Target, a SpoVG family protein from Bacillota: MEITDIRMNLLDNAGGVKAIGSFSLDNSFAVRGMRVMEDKKGRNFVAFPSRERANGDYEDIAFPLSKEFYHQITDAFMKEFHRKQEEMASQEQDKFQDQGQKPTEDVPKPHRGRGR

Starting binder, a nanobody: QVQLVESGGALVQPGGSLRLSCAASGFDFGPPLMRWYRQAPGKEREWVAGIYFHDAIIKYEDSVKGRFTISRDDARNTVYLQMNSLKPEDTAVYYCAKRVPDLEVLEKEYWGQGTQVTVSS

Here is the predicted structure of the unmutated complex.
Amino acid sequence: MEITDIRMNLLDNAGGVKAIGSFSLDNSFAVRGMRVMEDKKGRNFVAFPSRERANGDYEDIAFPLSKEFYHQITDAFMKEFHRKQEEMASQEQDKFQDQGQKPTEDVPKPHRGRGR
Amino acid sequence: QVQLVESGGALVQPGGSLRLSCAASGFDFGPPLMRWYRQAPGKEREWVAGIYFHDAIIKYEDSVKGRFTISRDDARNTVYLQMNSLKPEDTAVYYCAKRVPDLEVLEKEYWGQGTQVTVSS
């Protein structure tokens, strides 16, 4: 059983949630409600789909049954999380440079062309 | 085998404080999800507090909110329940519990033996 697609949106860390996402199995079964969360010590980790019960307790609704599959999923999610963060950071730098500086010959862009 | 051991139960006066501990062992994967329950004489066991997704989400039953604080110590594999402003109605056996994925039944729930808390004059 293979993880065949991972999709993720970064969030502004509201309530300790850094990202939401989904994955599919064998292009045939989708799991939504995956989260990348941050604990109070600043560590990021993957949380599986869960729901809050009426009394305030939590209950997992989709989860791996083996250690190996748990790590396959969580490692793949964390890799994608870090990739998206790097992509966003690069895009923010490019926007700042385009707003703040003209691209003279001293700061060329991949043909983004504009001032900084 | 997951094993949970509660400690710290005692007799205390109303308005007093007590800290319970739940030491966990035998767990080898998954997020550490720990819950406290209590069972008063003649009543059903009730959920009191939970610490979920390490410590990113902490929840309390309404009657203990603001008086009880759940926390964890990762280095000791221990979850704590700090109980302040104790009332006679807090008298119960307190249990910690953990749910663990399992191939045969999807999820097993493990319980400690419990620790007695008595709040009386």

The site spans target strands bearing Met37, Asp39, Phe45 and Tyr58, a loop bearing Phe63 and Leu65, and the helix that follows. Residues are numbered sequentially along each chain, not by an antibody scheme. All structures and effects on binding here are computed, not measured in a laboratory. Each step makes one replacement in the parent sequence, meaning the best design so far, and only improvements are carried forward.

## Step 1: Leu106Phe

Would you expect Leu106Phe, in CDR3, to help this binder engage the target?

Prediction: No, engagement seems unaffected. Leucine and phenylalanine both rest against target Leu65, so the larger ring appears to add little to an existing hydrophobic contact.

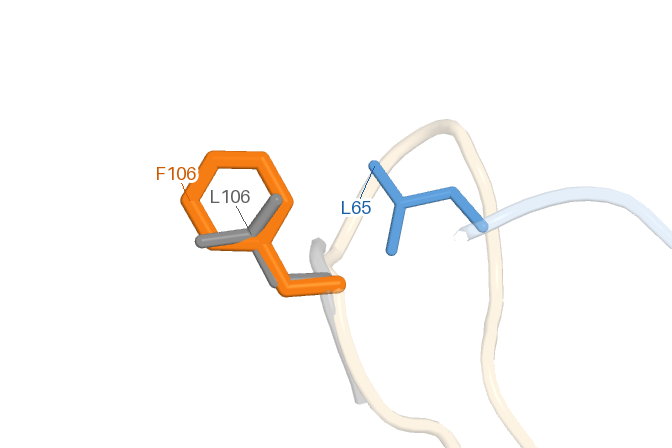
Leu106Phe beside target Leu65, with the old side chain in gray, the new one in orange and target residues in blue. Dashes in these pictures mark polar contacts in a single prediction; the text counts only contacts that most of the models share.

## Step 2: His54Met

Would His54Met, in CDR2, make the binder better?

Prediction: Probably not; it looks unchanged. Histidine lies against target Phe45. The flexible methionine keeps that contact and also reaches target Asp39, without evident benefit.

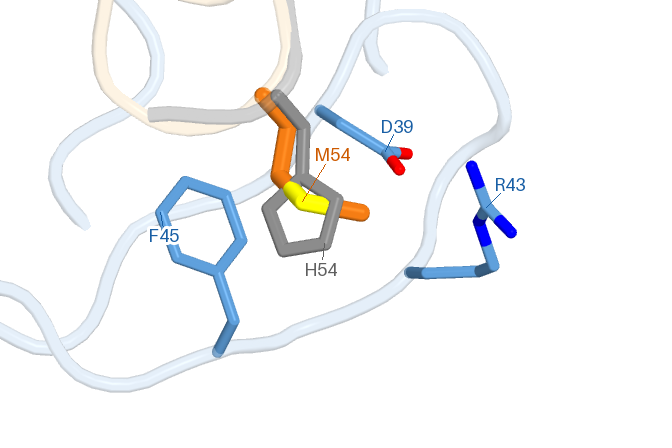
His54Met with target Asp39, Arg43 and Phe45.

## Step 3: Pro101Leu

After Pro101Leu, in CDR3, does the binder bind the target more or less avidly?

Prediction: Less avidly, it seems. Proline sits against target Phe63 and Leu65, whereas the leucine variant cannot be placed reliably. Proline restricts the backbone, so it may hold CDR3 in a shape that suits this hydrophobic patch.

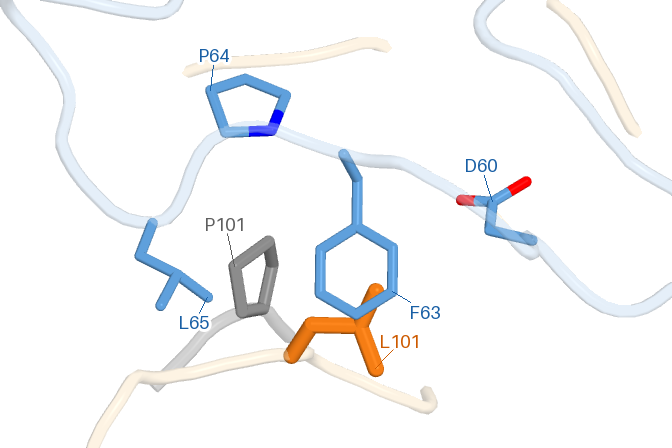
Pro101Leu overlaid on the parent pose, with target Phe63, Pro64 and Leu65.

## Step 4: Arg35Asn

Would you expect Arg35Asn, in CDR1, to help the binder engage?

Prediction: No, engagement looks much the same. Arginine forms a salt bridge with target Asp57 and a hydrogen bond to the backbone of target Tyr58, while asparagine only grazes Asp57. Binder Arg99 picks up a bond to that backbone, which may compensate.

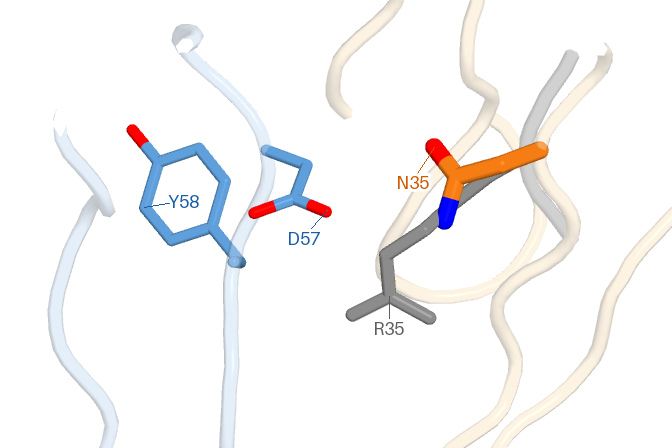
Arg35Asn with target Asp57 and Tyr58.

## Step 5: Asp28Glu

Would Asp28Glu, in CDR1, improve the binder?

Prediction: Probably not; it looks unchanged. The side chain grows by one carbon and keeps its negative charge, but either acid makes only marginal contact with target Lys67.

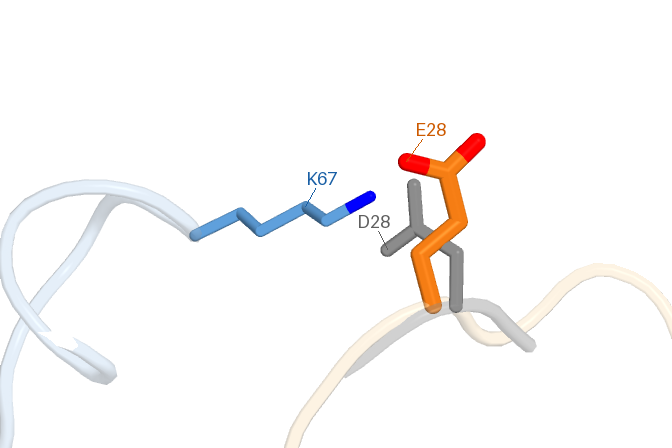
Asp28Glu with target Lys67.

## Step 6: Arg35His

After Arg35His, in CDR1, is binding more or less avid?

Prediction: Less avid, it seems. The arginine that pairs with target Asp57 is gone, and no dependable binding arrangement emerges. Since asparagine is tolerated here, the lost salt bridge alone cannot explain this; the rigid histidine ring may fit poorly.

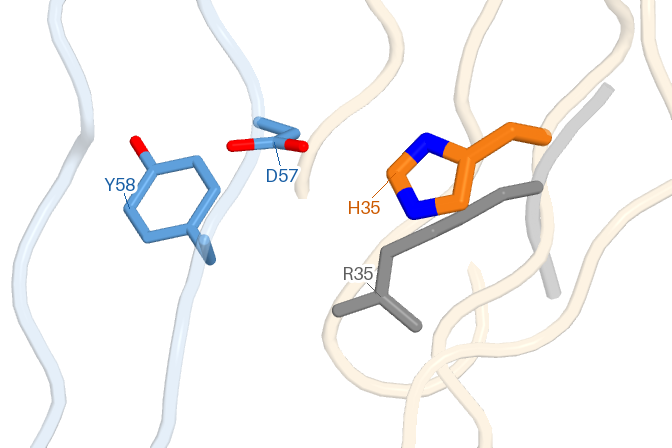
Arg35His with target Asp57 and Tyr58.

## Step 7: Phe53Met

Should Phe53Met, in CDR2, help this binder engage the target?

Prediction: No, engagement seems unaffected. Phenylalanine nestles among target Met37, Phe45, Ala47 and Tyr58. Methionine keeps the first three and trades Tyr58 for target Arg35, suggesting that a nonpolar chain of similar size can stand in for the ring.

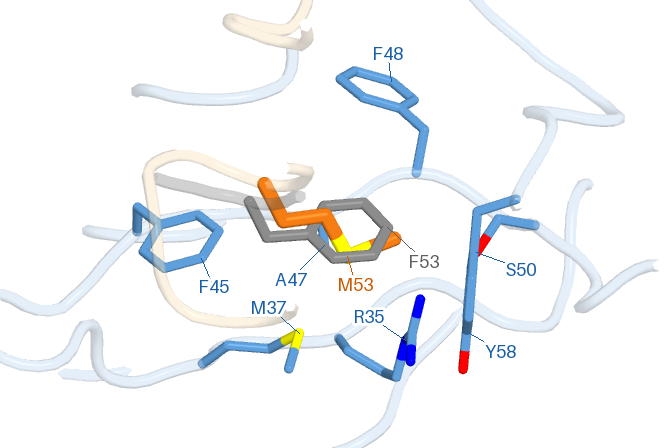
Phe53Met with target Arg35, Met37, Phe45, Ala47 and Tyr58.

## Step 8: Glu107Tyr

Would Glu107Tyr, in CDR3, make the binder better?

Prediction: Probably not; it looks worse. Glutamate only brushes target Phe63, and with tyrosine the binder's position becomes uncertain. So slight a starting contact does not explain the decline.

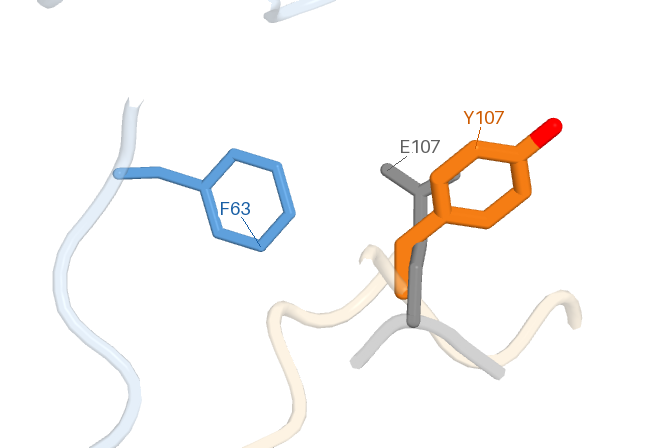
Glu107Tyr overlaid on the parent pose, with target Phe63.

## Step 9: Leu103Val

After Leu103Val, in CDR3, does the binder hold the target more or less avidly?

Prediction: Apparently neither; binding looks unchanged. Leucine leans on target Leu65, which the shorter valine scarcely reaches. Binder Pro101 and Leu106 also cover that residue, perhaps making this contact dispensable.

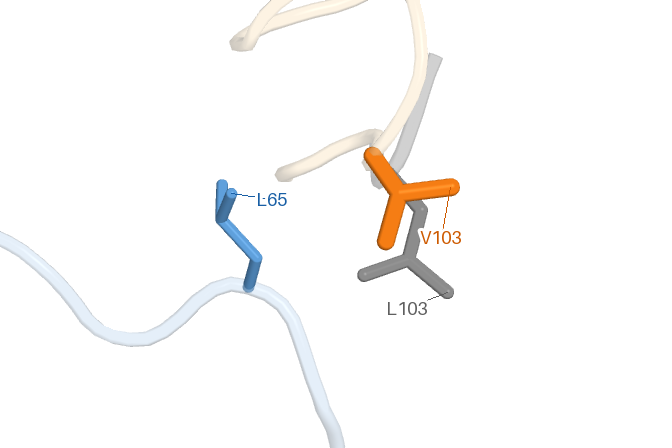
Leu103Val with target Leu65.

## Step 10: Lys59Tyr

Would you expect Lys59Tyr, in CDR2, to aid engagement?

Prediction: No, it should hinder engagement severely. Lysine forms a salt bridge with target Glu52 and lies along target Gly56 and Tyr58. The variant has no trustworthy pose, plausibly because a bulky, neutral ring supplies neither the positive charge nor the slender reach.

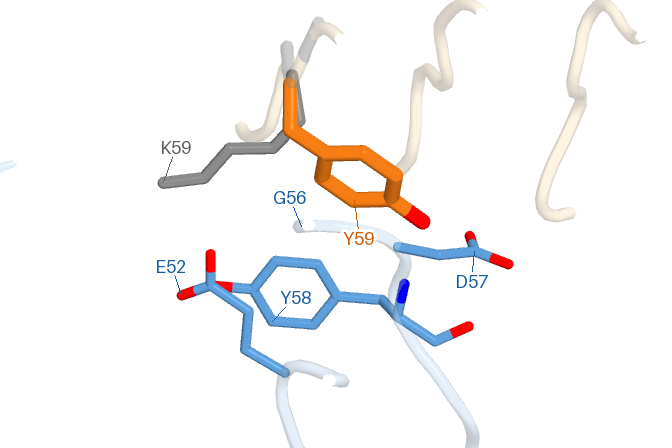
Lys59Tyr overlaid on the parent pose, with target Glu52, Gly56 and Tyr58.

## Step 11: Tyr52Ser

Would Tyr52Ser, in CDR2, give a better binder?

Prediction: Probably not; it looks worse. Tyrosine hydrogen-bonds to target Asp57 and presses against both it and target Tyr58. With serine, the complex is poorly defined. Serine keeps a hydroxyl but probably lacks the length and ring surface for these contacts.

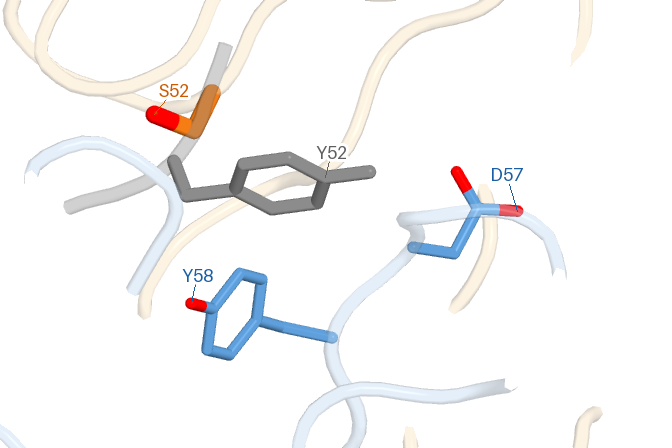
Tyr52Ser with target Asp57 and Tyr58.

## Step 12: Leu103Ile

After Leu103Ile, in CDR3, is the target bound more or less avidly?

Prediction: Apparently neither. Like valine, isoleucine branches near the backbone and gives up most of leucine's contact with target Leu65. Close packing here again seems to matter little.

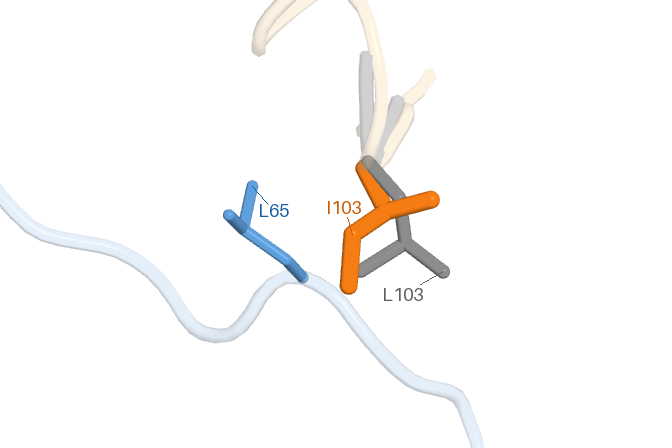
Leu103Ile with target Leu65.

## Step 13: Tyr52Arg

Would you expect Tyr52Arg, in CDR2, to help the binder engage?

Prediction: No, it should hinder engagement. Arginine could in principle pair with target Asp57, yet no convincing pose results. Taken with serine, this suggests that tyrosine's fit against target Asp57 and Tyr58 needs more than a hydroxyl or a complementary charge.

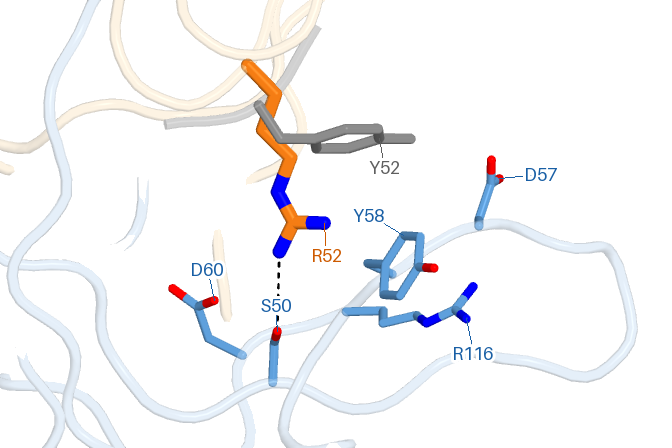
Tyr52Arg with target Asp57, Tyr58 and Asp60.

## Step 14: Ala56Val

Would Ala56Val, in CDR2, make the binder better?

Prediction: Probably, yes, and by a wide margin. Alanine meets only target Phe45, while valine's two extra carbons also reach target Met37 and Asp39, likely filling spare room against the strands. Nearby, binder Phe53 gains contact with target Ser50 and binder His54 hydrogen-bonds to target Asp39, although binder Arg35 and Trp47 lose some contacts. This variant becomes the parent sequence.

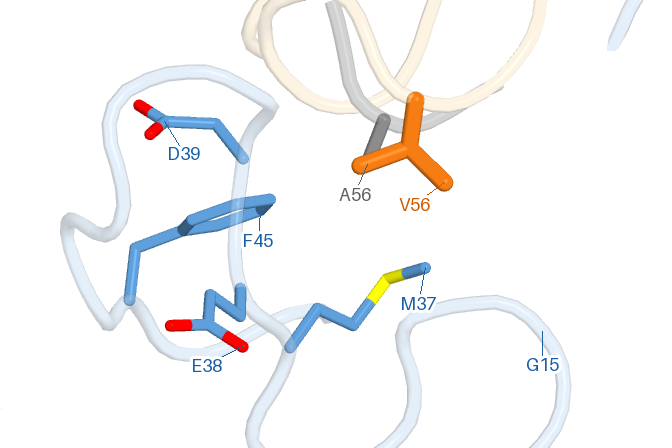
Ala56Val with target Met37, Asp39 and Phe45.

## Step 15: His54Tyr

After His54Tyr, in CDR2, does the binder bind more or less avidly?

Prediction: Less avidly, it seems. In the Val56 parent sequence, histidine touches target Phe45 and hydrogen-bonds to target Asp39. Tyrosine keeps Phe45 but leaves Asp39 for target Arg43. Binder Asp28, Phe29 and Phe53 also lose contacts, so the larger ring may shift the binder's seating.

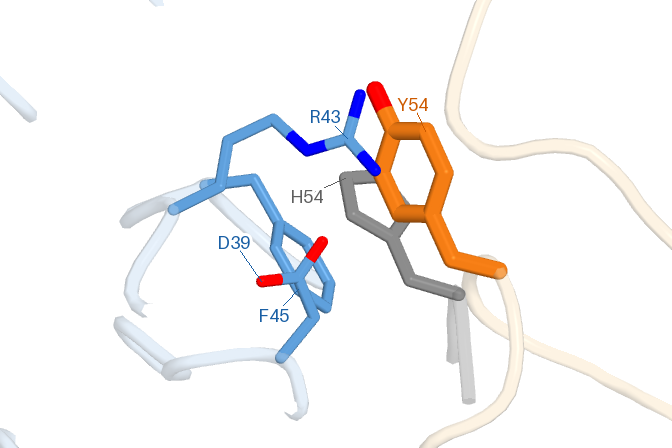
His54Tyr with target Asp39, Arg43 and Phe45.

## Step 16: Phe53Trp

Should Phe53Trp, in CDR2, help this binder engage the target?

Prediction: No, it should hinder engagement. Tryptophan retains all of phenylalanine's neighbors and adds target Arg35, so lost contacts are not the explanation. The double ring may be too bulky for a space that accepts phenylalanine or methionine.

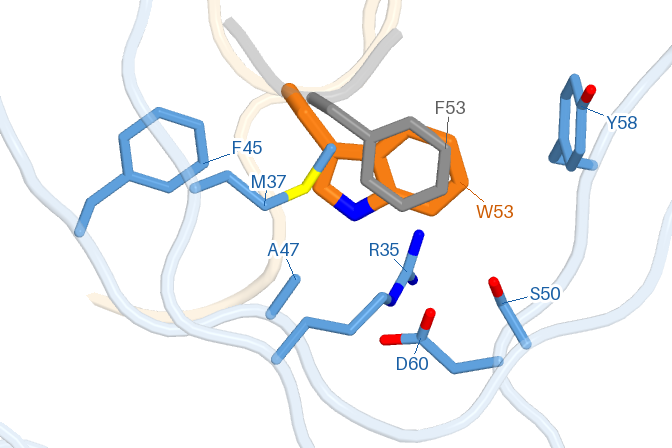
Phe53Trp with target Arg35, Met37, Phe45, Ala47, Ser50 and Tyr58.

## Step 17: His54Asn

Would His54Asn, in CDR2, improve the binder?

Prediction: Probably not; it looks worse. Asparagine preserves both the hydrogen bond to target Asp39 and the contact with target Phe45, leaving no clear local cause. As with tyrosine, binder Asp28 draws away from target Lys67 and binder Phe29 from target Leu65, which may contribute.

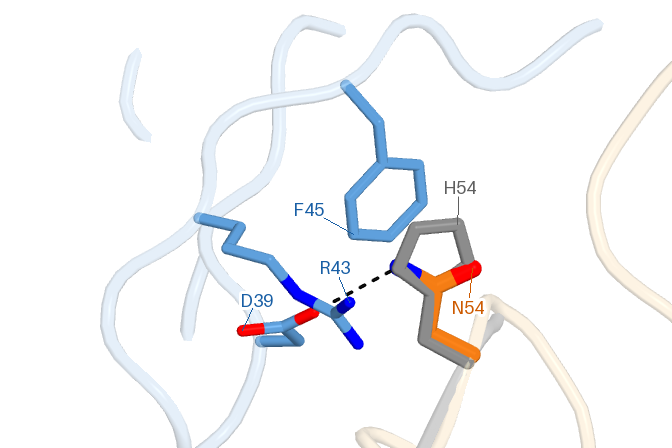
His54Asn with target Asp39, Arg43 and Phe45.

## Step 18: Leu106Lys

After Leu106Lys, in CDR3, is binding more or less avid?

Prediction: Less avid, it seems. Lysine lies against target Leu65 as leucine does, but brings a charge to a hydrophobic patch. Since phenylalanine is tolerated, the cost of shielding that charge from water is a likelier cause than size.

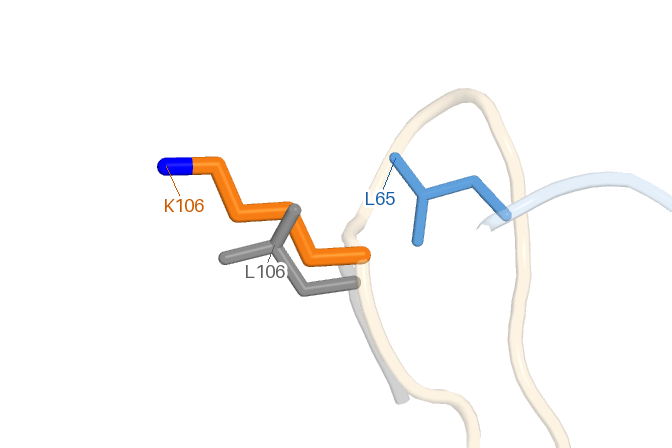
Leu106Lys with target Leu65.

## Step 19: Leu33His

Would you expect Leu33His, in CDR1, to help this binder engage the target?

Prediction: Yes, it should help. Leucine hardly reaches target Tyr58, whereas histidine hydrogen-bonds to target Asp60. Giving that acid a polar partner probably accounts for the gain, though other contacts move too: binder Arg35 regains its bond to the backbone of target Tyr58, and binder His54 loses its bond to target Asp39. The replacement is kept.

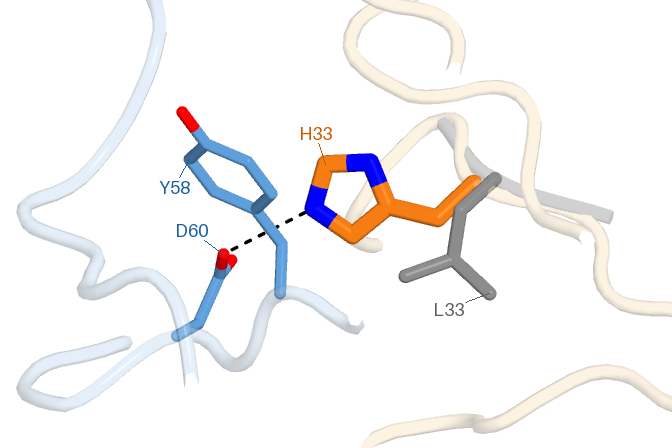
Leu33His with target Tyr58 and Asp60.

## What this target wants

The best design combines Ala56Val and Leu33His, has a confidently modelled interface, and is predicted to be far better than the starting binder.

Final sequence: QVQLVESGGALVQPGGSLRLSCAASGFDFGPPHMRWYRQAPGKEREWVAGIYFHDVIIKYEDSVKGRFTISRDDARNTVYLQMNSLKPEDTAVYYCAKRVPDLEVLEKEYWGQGTQVTVSS

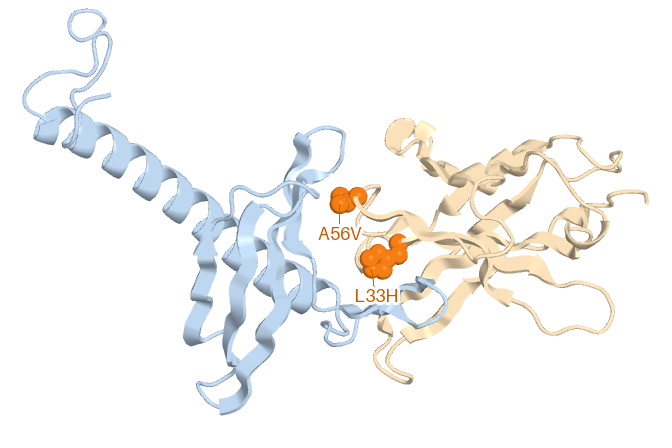
The whole final complex, with the target in pale blue, the binder in pale orange, and binder His33 and Val56 as orange spheres.

The predictions favor a snug nonpolar fit against target Met37 and Phe45, with valine at binder position 56 and phenylalanine at 53. Histidine suits position 54 better than tyrosine or asparagine. Methionine is tolerated at either 53 or 54, though it is tried only alongside Ala56.

Along the target's acidic stretch, they favor specific polar partners: binder His33 for target Asp60, binder Tyr52 for target Asp57 and, especially, binder Lys59 for target Glu52. Over the target's Phe63 and Leu65 patch, they favor binder Pro101 and a hydrophobic residue at 106, while binder positions 28 and 103 accept conservative replacements.

On the same computed evidence, a binder should avoid giving up Lys59, Tyr52 or Pro101, and should avoid histidine at 35, tryptophan at 53, lysine at 106 and tyrosine at 107.